# Reshaping a Minibinder for a Bradyrhizobium Epimerase

The binder covers a patch of strands and adjoining loops, where hydrophobic side chains lie among exposed backbone groups and several charged residues. This surface belongs to the target, a dTDP-4-dehydrorhamnose 3,5-epimerase family protein from Bradyrhizobium.

Target sequence: MRFEATPVSGVFLISADPIQDDRGFFARIFDPDMFAAKGIHFNPWQISLSHNRSKATLRGMHYSRAPESKLVHCTRGKIYDVALDLRRGSSTFGAWFGLELNPLDGTGLFIPPGVAHGYLTIEPDSDVLYHTNCSFDPAAAAGARWNDQAFGIVWPMTPAVINARDAGYPDFEISSS

The 63-residue minibinder meets it with two helices and starts as: DLEEFERLLRFFLASIEFILPYFERRRKRSGDPDDEEEEKRAERYSEIGFLRRVANLLRRERR

Predicted starting complex, target first:
């Protein structure tokens, strides 16, 4: 298992080392000792699955006002997975990083608290697996719009499916003082 | 603002410095030609994202 620091501070690309044979592969996609050895303190509490029927389905950009961390994998299909740093005190505030994820090798993305996460499905029938360190709290849920011009996120295609909440986040106010 | 532009440039360069070695390792492991096309997309997205952020910076300064 390899941990690669991304351009967004505290966001890591987690590469599994899959064991391949003629049936497919086996990959350990989380190991608490290996995470702790890299200085990543992550204690999964809930595991959730989202299924996306259509290609060009967008979910995000989501974060929590609670100290929520996420480990994100694509377990079916293919997605474009994006982290956006909304931590105002961060050295990488306003930066985003995106990468295609697929189920072929168990690669995932670690999202620290205060970093917004979203994705766009590249293929129909795409599944996303989440490990989170806490229960979902709808009162703490927050977001930024996928196309907010303050951040300049580039998506591989225009969303065809997006819910009203994700489409309707207000323009993010960037302090200029 | 020169300081903000320099920060945006640093983020762009850090993105390229992540992308190139990551896809090099993937190609060594798999040899899949789709990895080359994916690398080109990732580089282009970083370039476009940088240009969008610069354009937004200039728009804000025009105000």
């Amino acid at each position: 298992m390899r941990f690669e620091a991304t351009p967004v501070s505290g966001v890591f690309l987690i590469s599994a080392d899959p064991i391949q044979d003629d049936r497919g592969f086996f990959a350990r996609i989380f190991d608490p000792d290996m995470f702790a050895a890299k200085g990543i303190h992550f204690n999964p509490w809930q595991i959730s699955l989202s299924h996306n029927r259509s290609k060009a389905t967008l979910r995000g950009m989501h974060y929590s006002r609670a100290p929520e961390s996420k480990l994100v994998h694509c377990t079916r299909g293919k997605i474009y997975d994006v982290a956006l740093d909304l931590r105002r005190g961060s050295s990488t505030f306003g930066a985003w990083f995106g990468l295609e994820l697929n189920p072929l090798d168990g690669t995932g993305l670690f999202i620290p608290p205060g970093v917004a996460h979203g994705y766009l499905t590249i293929e129909p029938d795409s599944d996303v697996l989440y490990h989170t360190n806490c229960s979902f709290d709808p009162a703490a849920a927050a977001g930024a719009r996928w196309n907010d011009q303050a951040f300049g996120i580039v998506w591989p295609m225009t969303p065809a499916v997006i819910n009203a909440r994700d489409a309707g986040y207000p323009d993010f106010e960037i302090s200029s003082s | 603002d020169l300081e903000e532009f320099e920060r945006l440039l640093r983020f762009f360069l850090a993105s390229i410095e992540f992308i190139l070695p990551y896809f090099e390792r993937r190609r060594k492991r798999s040899g899949d030609p789709d990895d080359e096309e994916e690398e080109k997309r990732a580089e282009r997205y970083s370039e476009i994202g940088f240009l969008r952020r610069v354009a937004n910076l200039l728009r804000r300064e025009r105000r």

All structures here are computed, and every verdict on binding is a prediction from a modelled interface, not a measurement. Each variant is made from the current lead, initially the starting design.

## 1. F18V

Phe18, on binder helix 1, rests against the target's Glu4, Ala5, Thr6, Pro7, Leu13 and Phe97. What happens when valine takes its place?

The variant is a far poorer predicted binder, with no reliable placement on the target. Valine is probably too short to span the patch that the ring covers.

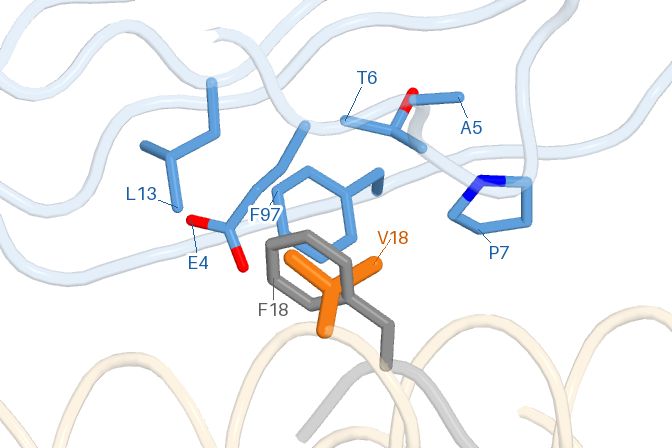
F18V beside target Glu4, Pro7, Leu13 and Phe97, with the old side chain gray, the new one orange and target residues blue. Here and below, any dashes link polar atoms that lie close in one sampled model; the description keeps to bonds found in a majority of the models.

## 2. F23Q/E38Y

The binder's Phe23 touches target Leu99, while its Glu38, on helix 2, lies against the like-charged target Glu100. How do glutamine and tyrosine fare there?

They come out far behind in the prediction, and the binding arrangement becomes uncertain. Losing hydrophobic cover for Leu99 may contribute, but either replacement could be responsible.

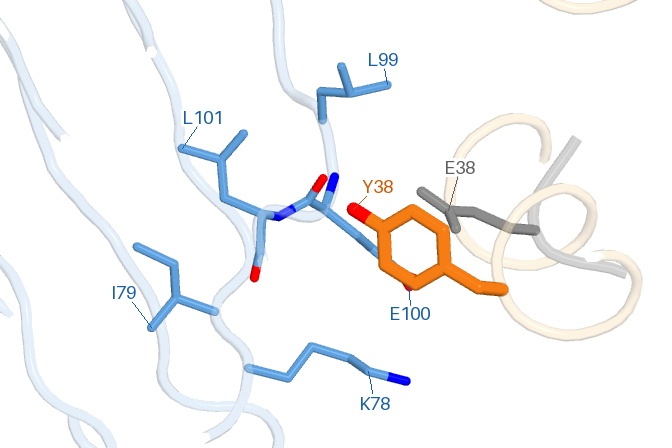
E38Y overlaid on the lead's pose, near target Lys78, Leu99 and Glu100.

## 3. R53K

Arg53, on binder helix 2, hydrogen-bonds to the backbone of target Gly94 and leans on Phe151. What does lysine, with the same charge, do here?

The modelled interaction gets much weaker, and no dependable complex emerges. Arginine's reach and flat, hydrogen-bonding guanidinium group seem to matter beyond its charge.

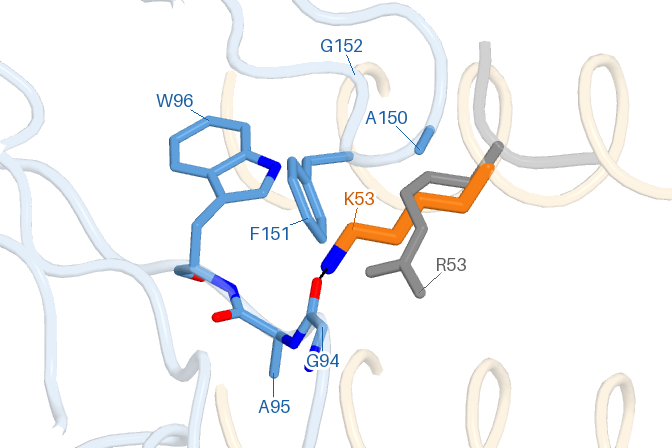
R53K near target Gly94, Ala150 and Phe151.

## 4. Y22R/R52K

Binder Tyr22 covers target Leu13 and Leu99, and binder Arg52 contacts Gly152 and Val154 while hydrogen-bonding to the Ile153 backbone. What follows from arginine at 22 and lysine at 52?

This pair ranks far lower, with its position unresolved. Putting charge beside leucines and shortening a backbone-binding side chain are both plausible costs.

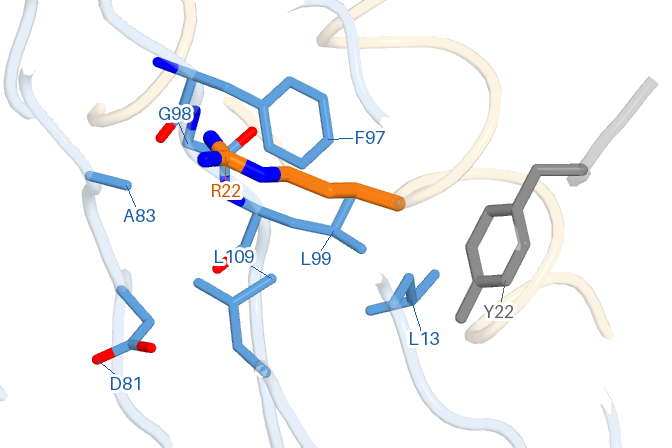
Y22R on the lead's pose, beside target Leu13, Phe97 and Leu99.

## 5. F11I/E38Y

Phe11, on binder helix 1, meets target Thr92 and Ala95, and binder Glu38 adjoins target Glu100. How does isoleucine at 11 combine with tyrosine at 38?

The variant scores far below the current lead and has no trustworthy pose. It shares E38Y with variant 2, which casts suspicion on the tyrosine without isolating it.

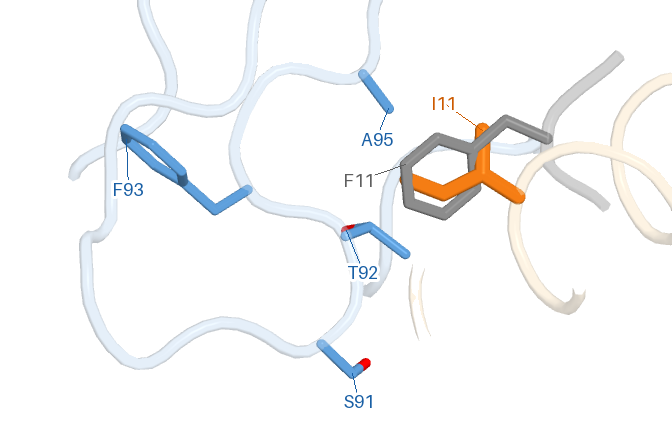
F11I near target Thr92, Phe93 and Ala95.

## 6. S15M

Ser15, on binder helix 1, only grazes target Pro7. What comes of a longer, hydrophobic methionine?

Predicted binding weakens sharply, leaving the new contacts unknown. There may be too little room here for a long side chain.

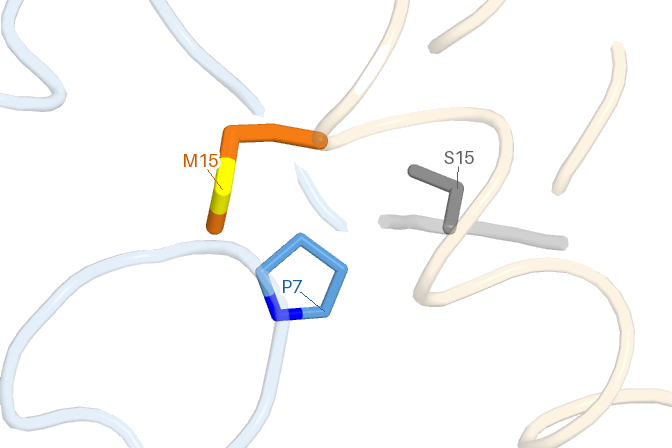
S15M superimposed on the lead's pose, next to target Pro7.

## 7. F23I/I48H

Binder Phe23 contacts target Leu99, and Ile48, on binder helix 2, sits against target Val154. Where do isoleucine and histidine leave the design?

It falls far behind in the prediction, without a clear docking arrangement. Both replacements alter hydrophobic contacts, so either could loosen the fit.

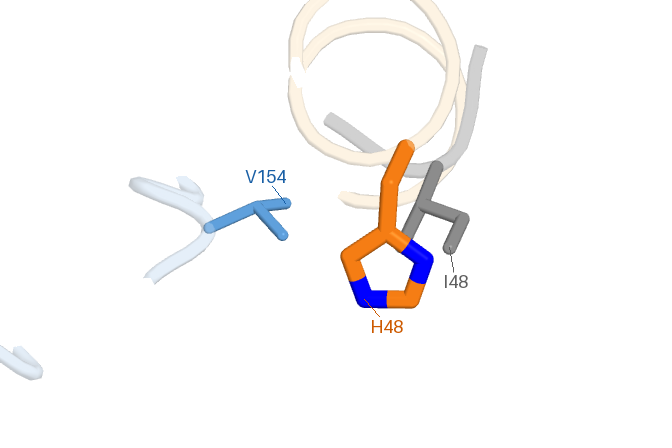
I48H on the lead's pose, beside target Val154.

## 8. R7I/F18L

Binder Arg7 hydrogen-bonds to the backbone of target Phe93, while binder Phe18 covers the patch around Leu13 and Phe97. What if they become isoleucine and leucine?

The result is a much poorer predicted binder that cannot be placed with confidence. This fits the need for a ring suggested by F18V, although R7I may contribute.

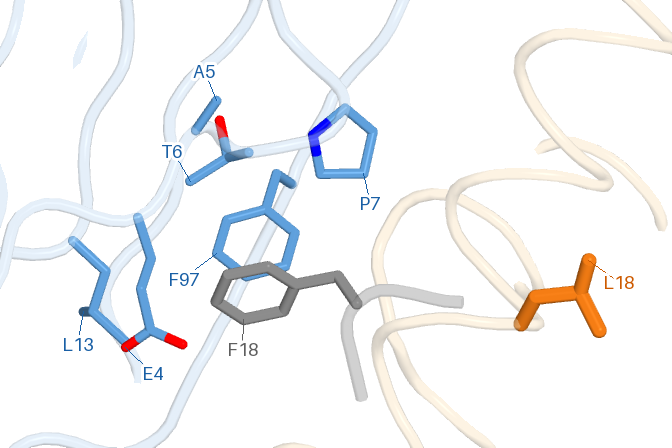
F18L overlaid on the lead's pose, among target Pro7, Leu13 and Phe97.

## 9. E38K

Binder Glu38 presses against target Glu100, negative beside negative. What does reversing the binder's charge do?

The variant ranks far lower, with no reliable structure to show a new salt bridge. The contacts do not explain this result.

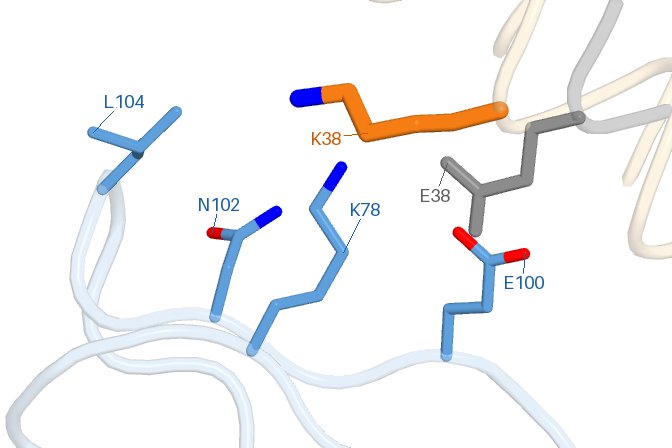
E38K on the lead's pose, near target Lys78 and Glu100.

## 10. F11T

The ring of binder Phe11 lies on target Thr92 and Ala95. How does a small, polar threonine compare?

It makes a far better predicted binder, and this variant becomes the current lead. Thr11 keeps the Ala95 contact and gives up Thr92. A compact side chain may let helix 1 settle more comfortably against the target.

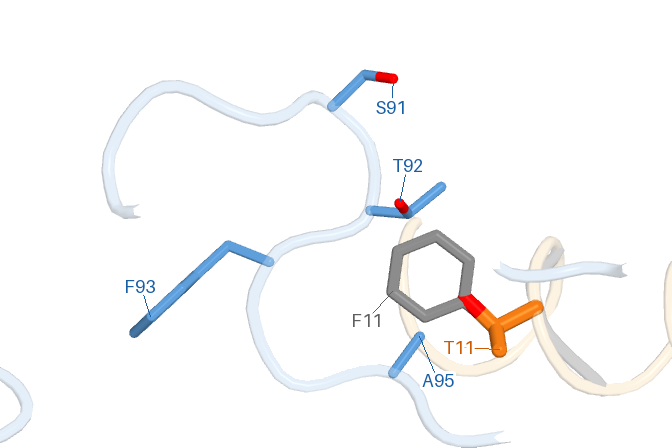
F11T beside target Thr92 and Ala95.

## 11. R25Y/I48F

Arg25, on binder helix 1, forms a salt bridge with target Glu4 close to the like-charged Arg2, and binder Ile48 touches target Val154. What happens with aromatic rings at both positions?

The modelled interaction gets far weaker, and the pose is uncertain. Tyrosine cannot keep the salt bridge and phenylalanine may crowd Val154, but their effects cannot be separated.

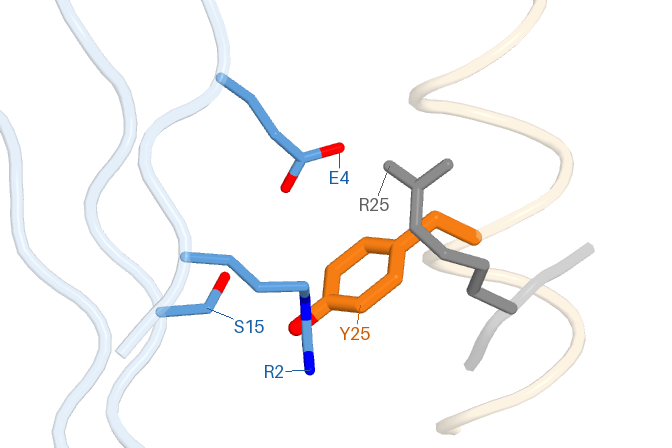
R25Y superimposed on the lead's pose, near target Arg2 and Glu4.

## 12. Y45V

Tyr45, on binder helix 2, nestles against target Tyr80, Val154 and Pro156. How does valine serve there?

It scores far below the current lead, with no convincing placement. Valine probably cannot reach across these residues, and its branched shape is less suited to a helix.

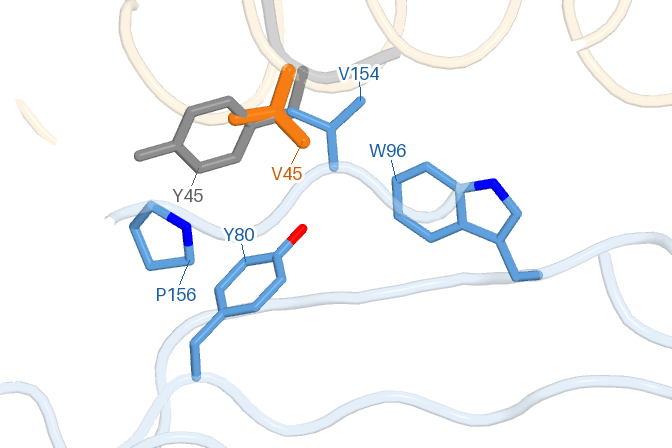
Y45V among target Tyr80, Trp96, Val154 and Pro156.

## 13. G49L

Gly49, on binder helix 2, makes only glancing contact with target Trp96, Gly152 and Val154. What does adding a leucine side chain do?

The design ranks much lower and lacks a well-defined complex. Glycine may allow a close approach of the helix that leucine blocks.

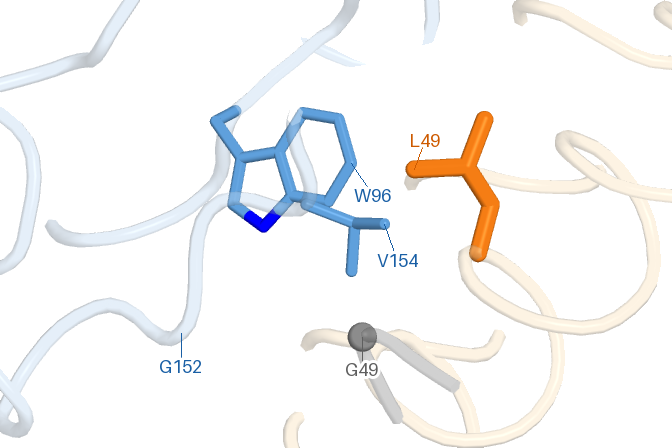
G49L on the lead's pose, facing target Trp96, Gly152 and Val154.

## 14. Y22L

Binder Tyr22 lies across target Leu13 and Leu99. How does leucine fare against these leucines?

It comes out far behind in the prediction, its contacts unresolved. Hydrophobic character alone seems insufficient, so tyrosine's broad ring or its hydroxyl may be needed.

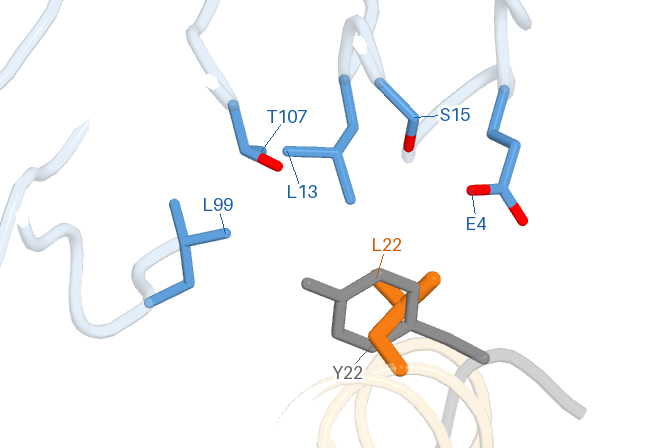
Y22L near target Leu13 and Leu99.

## 15. R7F/R59Q

In the current lead, Arg7 has no lasting target contact, while Arg59, on helix 2, hydrogen-bonds to target Gln149. What do phenylalanine and glutamine bring?

They give a far poorer predicted binder with no dependable pose. A disturbed hydrogen bond or the reduced positive charge could be involved.

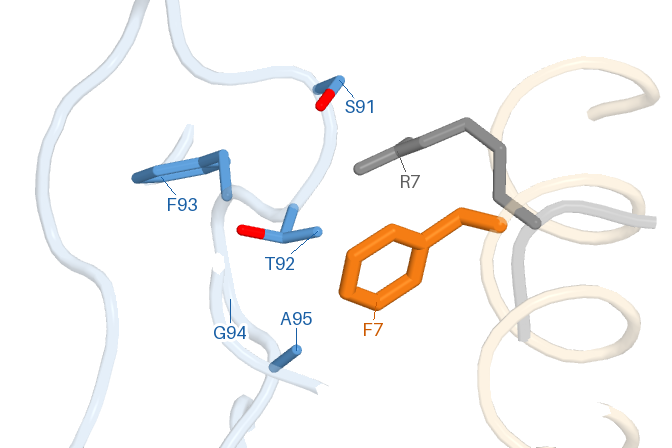
R7F overlaid on the lead's pose, near target Thr92, Phe93 and Gly94.

## 16. T11L

Binder Thr11 touches target Ala95. What changes with the larger, nonpolar leucine?

The variant ranks lower. Leu11 still meets Ala95. Elsewhere, binder Tyr22 and Asn56 gain contacts with target Glu4 and Gln149, binder Ala14 loses target Pro7, and binder Arg25 no longer sits close to target Arg2. Since threonine beats both leucine and phenylalanine, this site seems to prefer something small or polar.

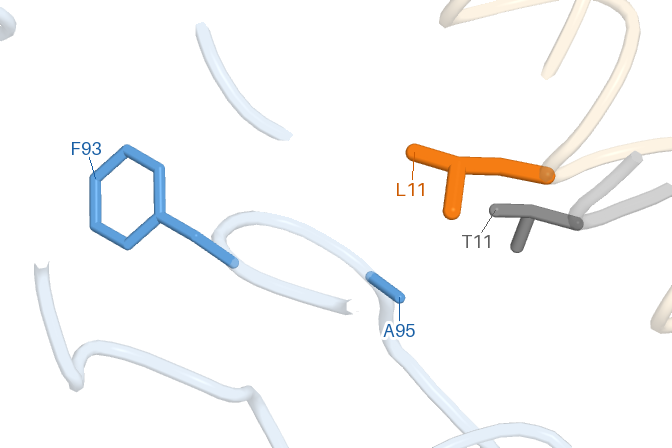
T11L beside target Phe93 and Ala95.

## 17. Y45I

Binder Tyr45 spans target Tyr80, Val154 and Pro156. What about isoleucine, one carbon larger than valine?

The modelled interaction gets much weaker. Ile45 keeps those partners and adds target Trp96, while binder Arg41 comes near the like-charged target Lys78. Taken with Y45V, this suggests that the ring's fit matters more than touching extra residues.

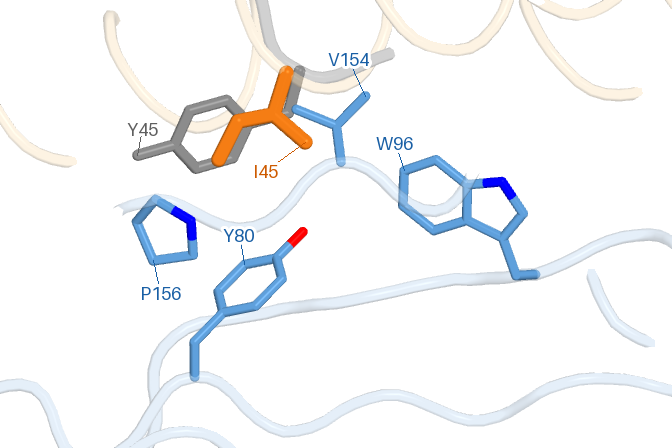
Y45I among target Tyr80, Trp96, Val154 and Pro156.

## 18. E38H

Binder Glu38 still abuts the negative target Glu100. How does a mostly neutral histidine do?

It scores far below the current lead. His38 contacts target Leu99 and Glu100 and hydrogen-bonds to the latter's backbone. Binder Tyr22 gains target Glu4, binder Arg26 forms a salt bridge with target Asp105, and binder Asp34 brings its negative charge near Glu100. These mostly attractive contacts do not explain the drop. As lysine also loses here, Glu38 may help stabilize the arginine-rich binder itself.

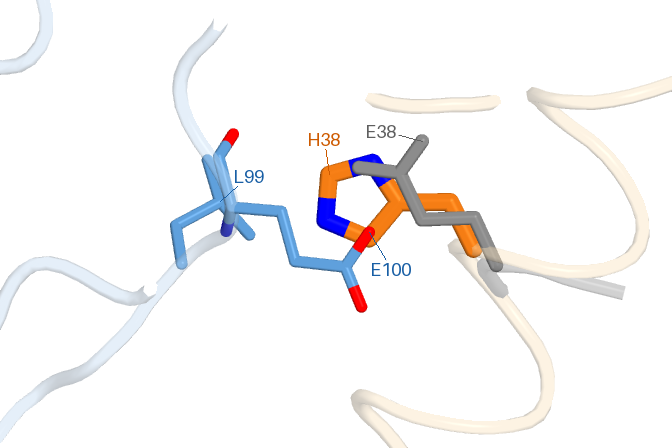
E38H beside target Leu99 and Glu100.

## 19. E47R/I48E

On binder helix 2, Glu47 has no consistent target partner and Ile48 touches target Val154. What happens with arginine at 47 and glutamate at 48?

The pair comes out ahead in the prediction and becomes the current lead. Arg47 makes no regular target contact, and Glu48 still rests on Val154, presumably through its methylene groups. The contacts leave the gain unexplained, and neither replacement can be credited alone.

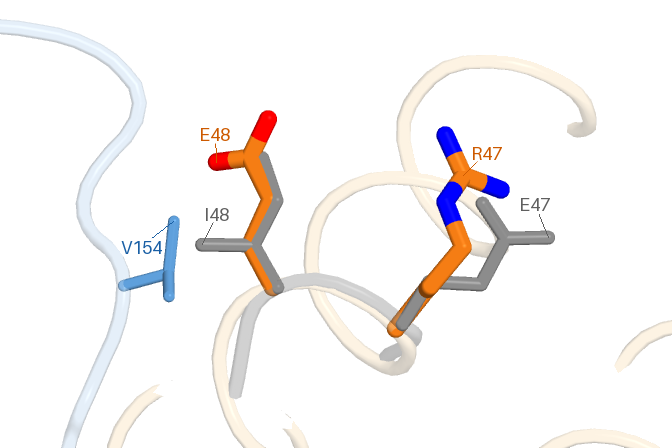
E47R/I48E with target Val154.

## What this target wants from a binder

The best design overall carries F11T/E47R/I48E and is a far better predicted binder than the start, with a confidently modelled interface.

Final sequence: DLEEFERLLRTFLASIEFILPYFERRRKRSGDPDDEEEEKRAERYSREGFLRRVANLLRRERR

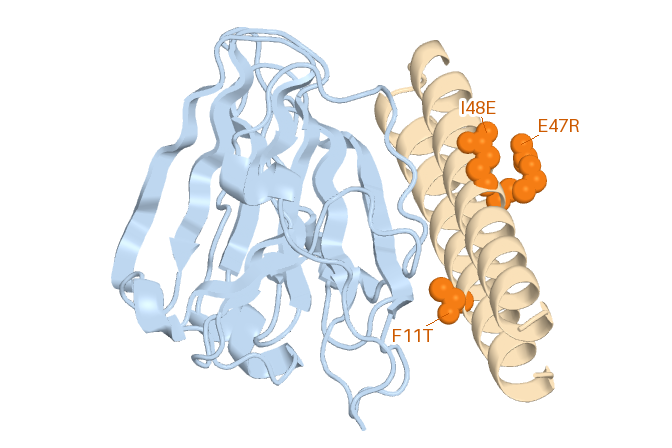
The whole final complex, with the target pale blue, the binder pale orange and the side chains changed by F11T/E47R/I48E as orange spheres.

The predictions favor aromatic rings over the target's hydrophobic surface: binder Phe18 on Leu13 and Phe97, binder Tyr22 on Leu13 and Leu99, and binder Tyr45 on Tyr80, Val154 and Pro156. They also favor arginine at binder position 53, which hydrogen-bonds to the backbone of target Gly94 and Ala150 in the final model. Binder Phe23, Arg25 and Arg52 look worth keeping, though they change only in pairs, and the salt bridge from binder Arg41 to target Glu100 persists untested.

Elsewhere on the binder, the predictions prefer a small, polar threonine at 11 and the Arg47/Glu48 combination. They disfavor trading the rings at 18, 22 and 45 for aliphatic side chains, adding bulk at Ser15 or Gly49, and replacing Glu38 merely because it sits beside a like charge.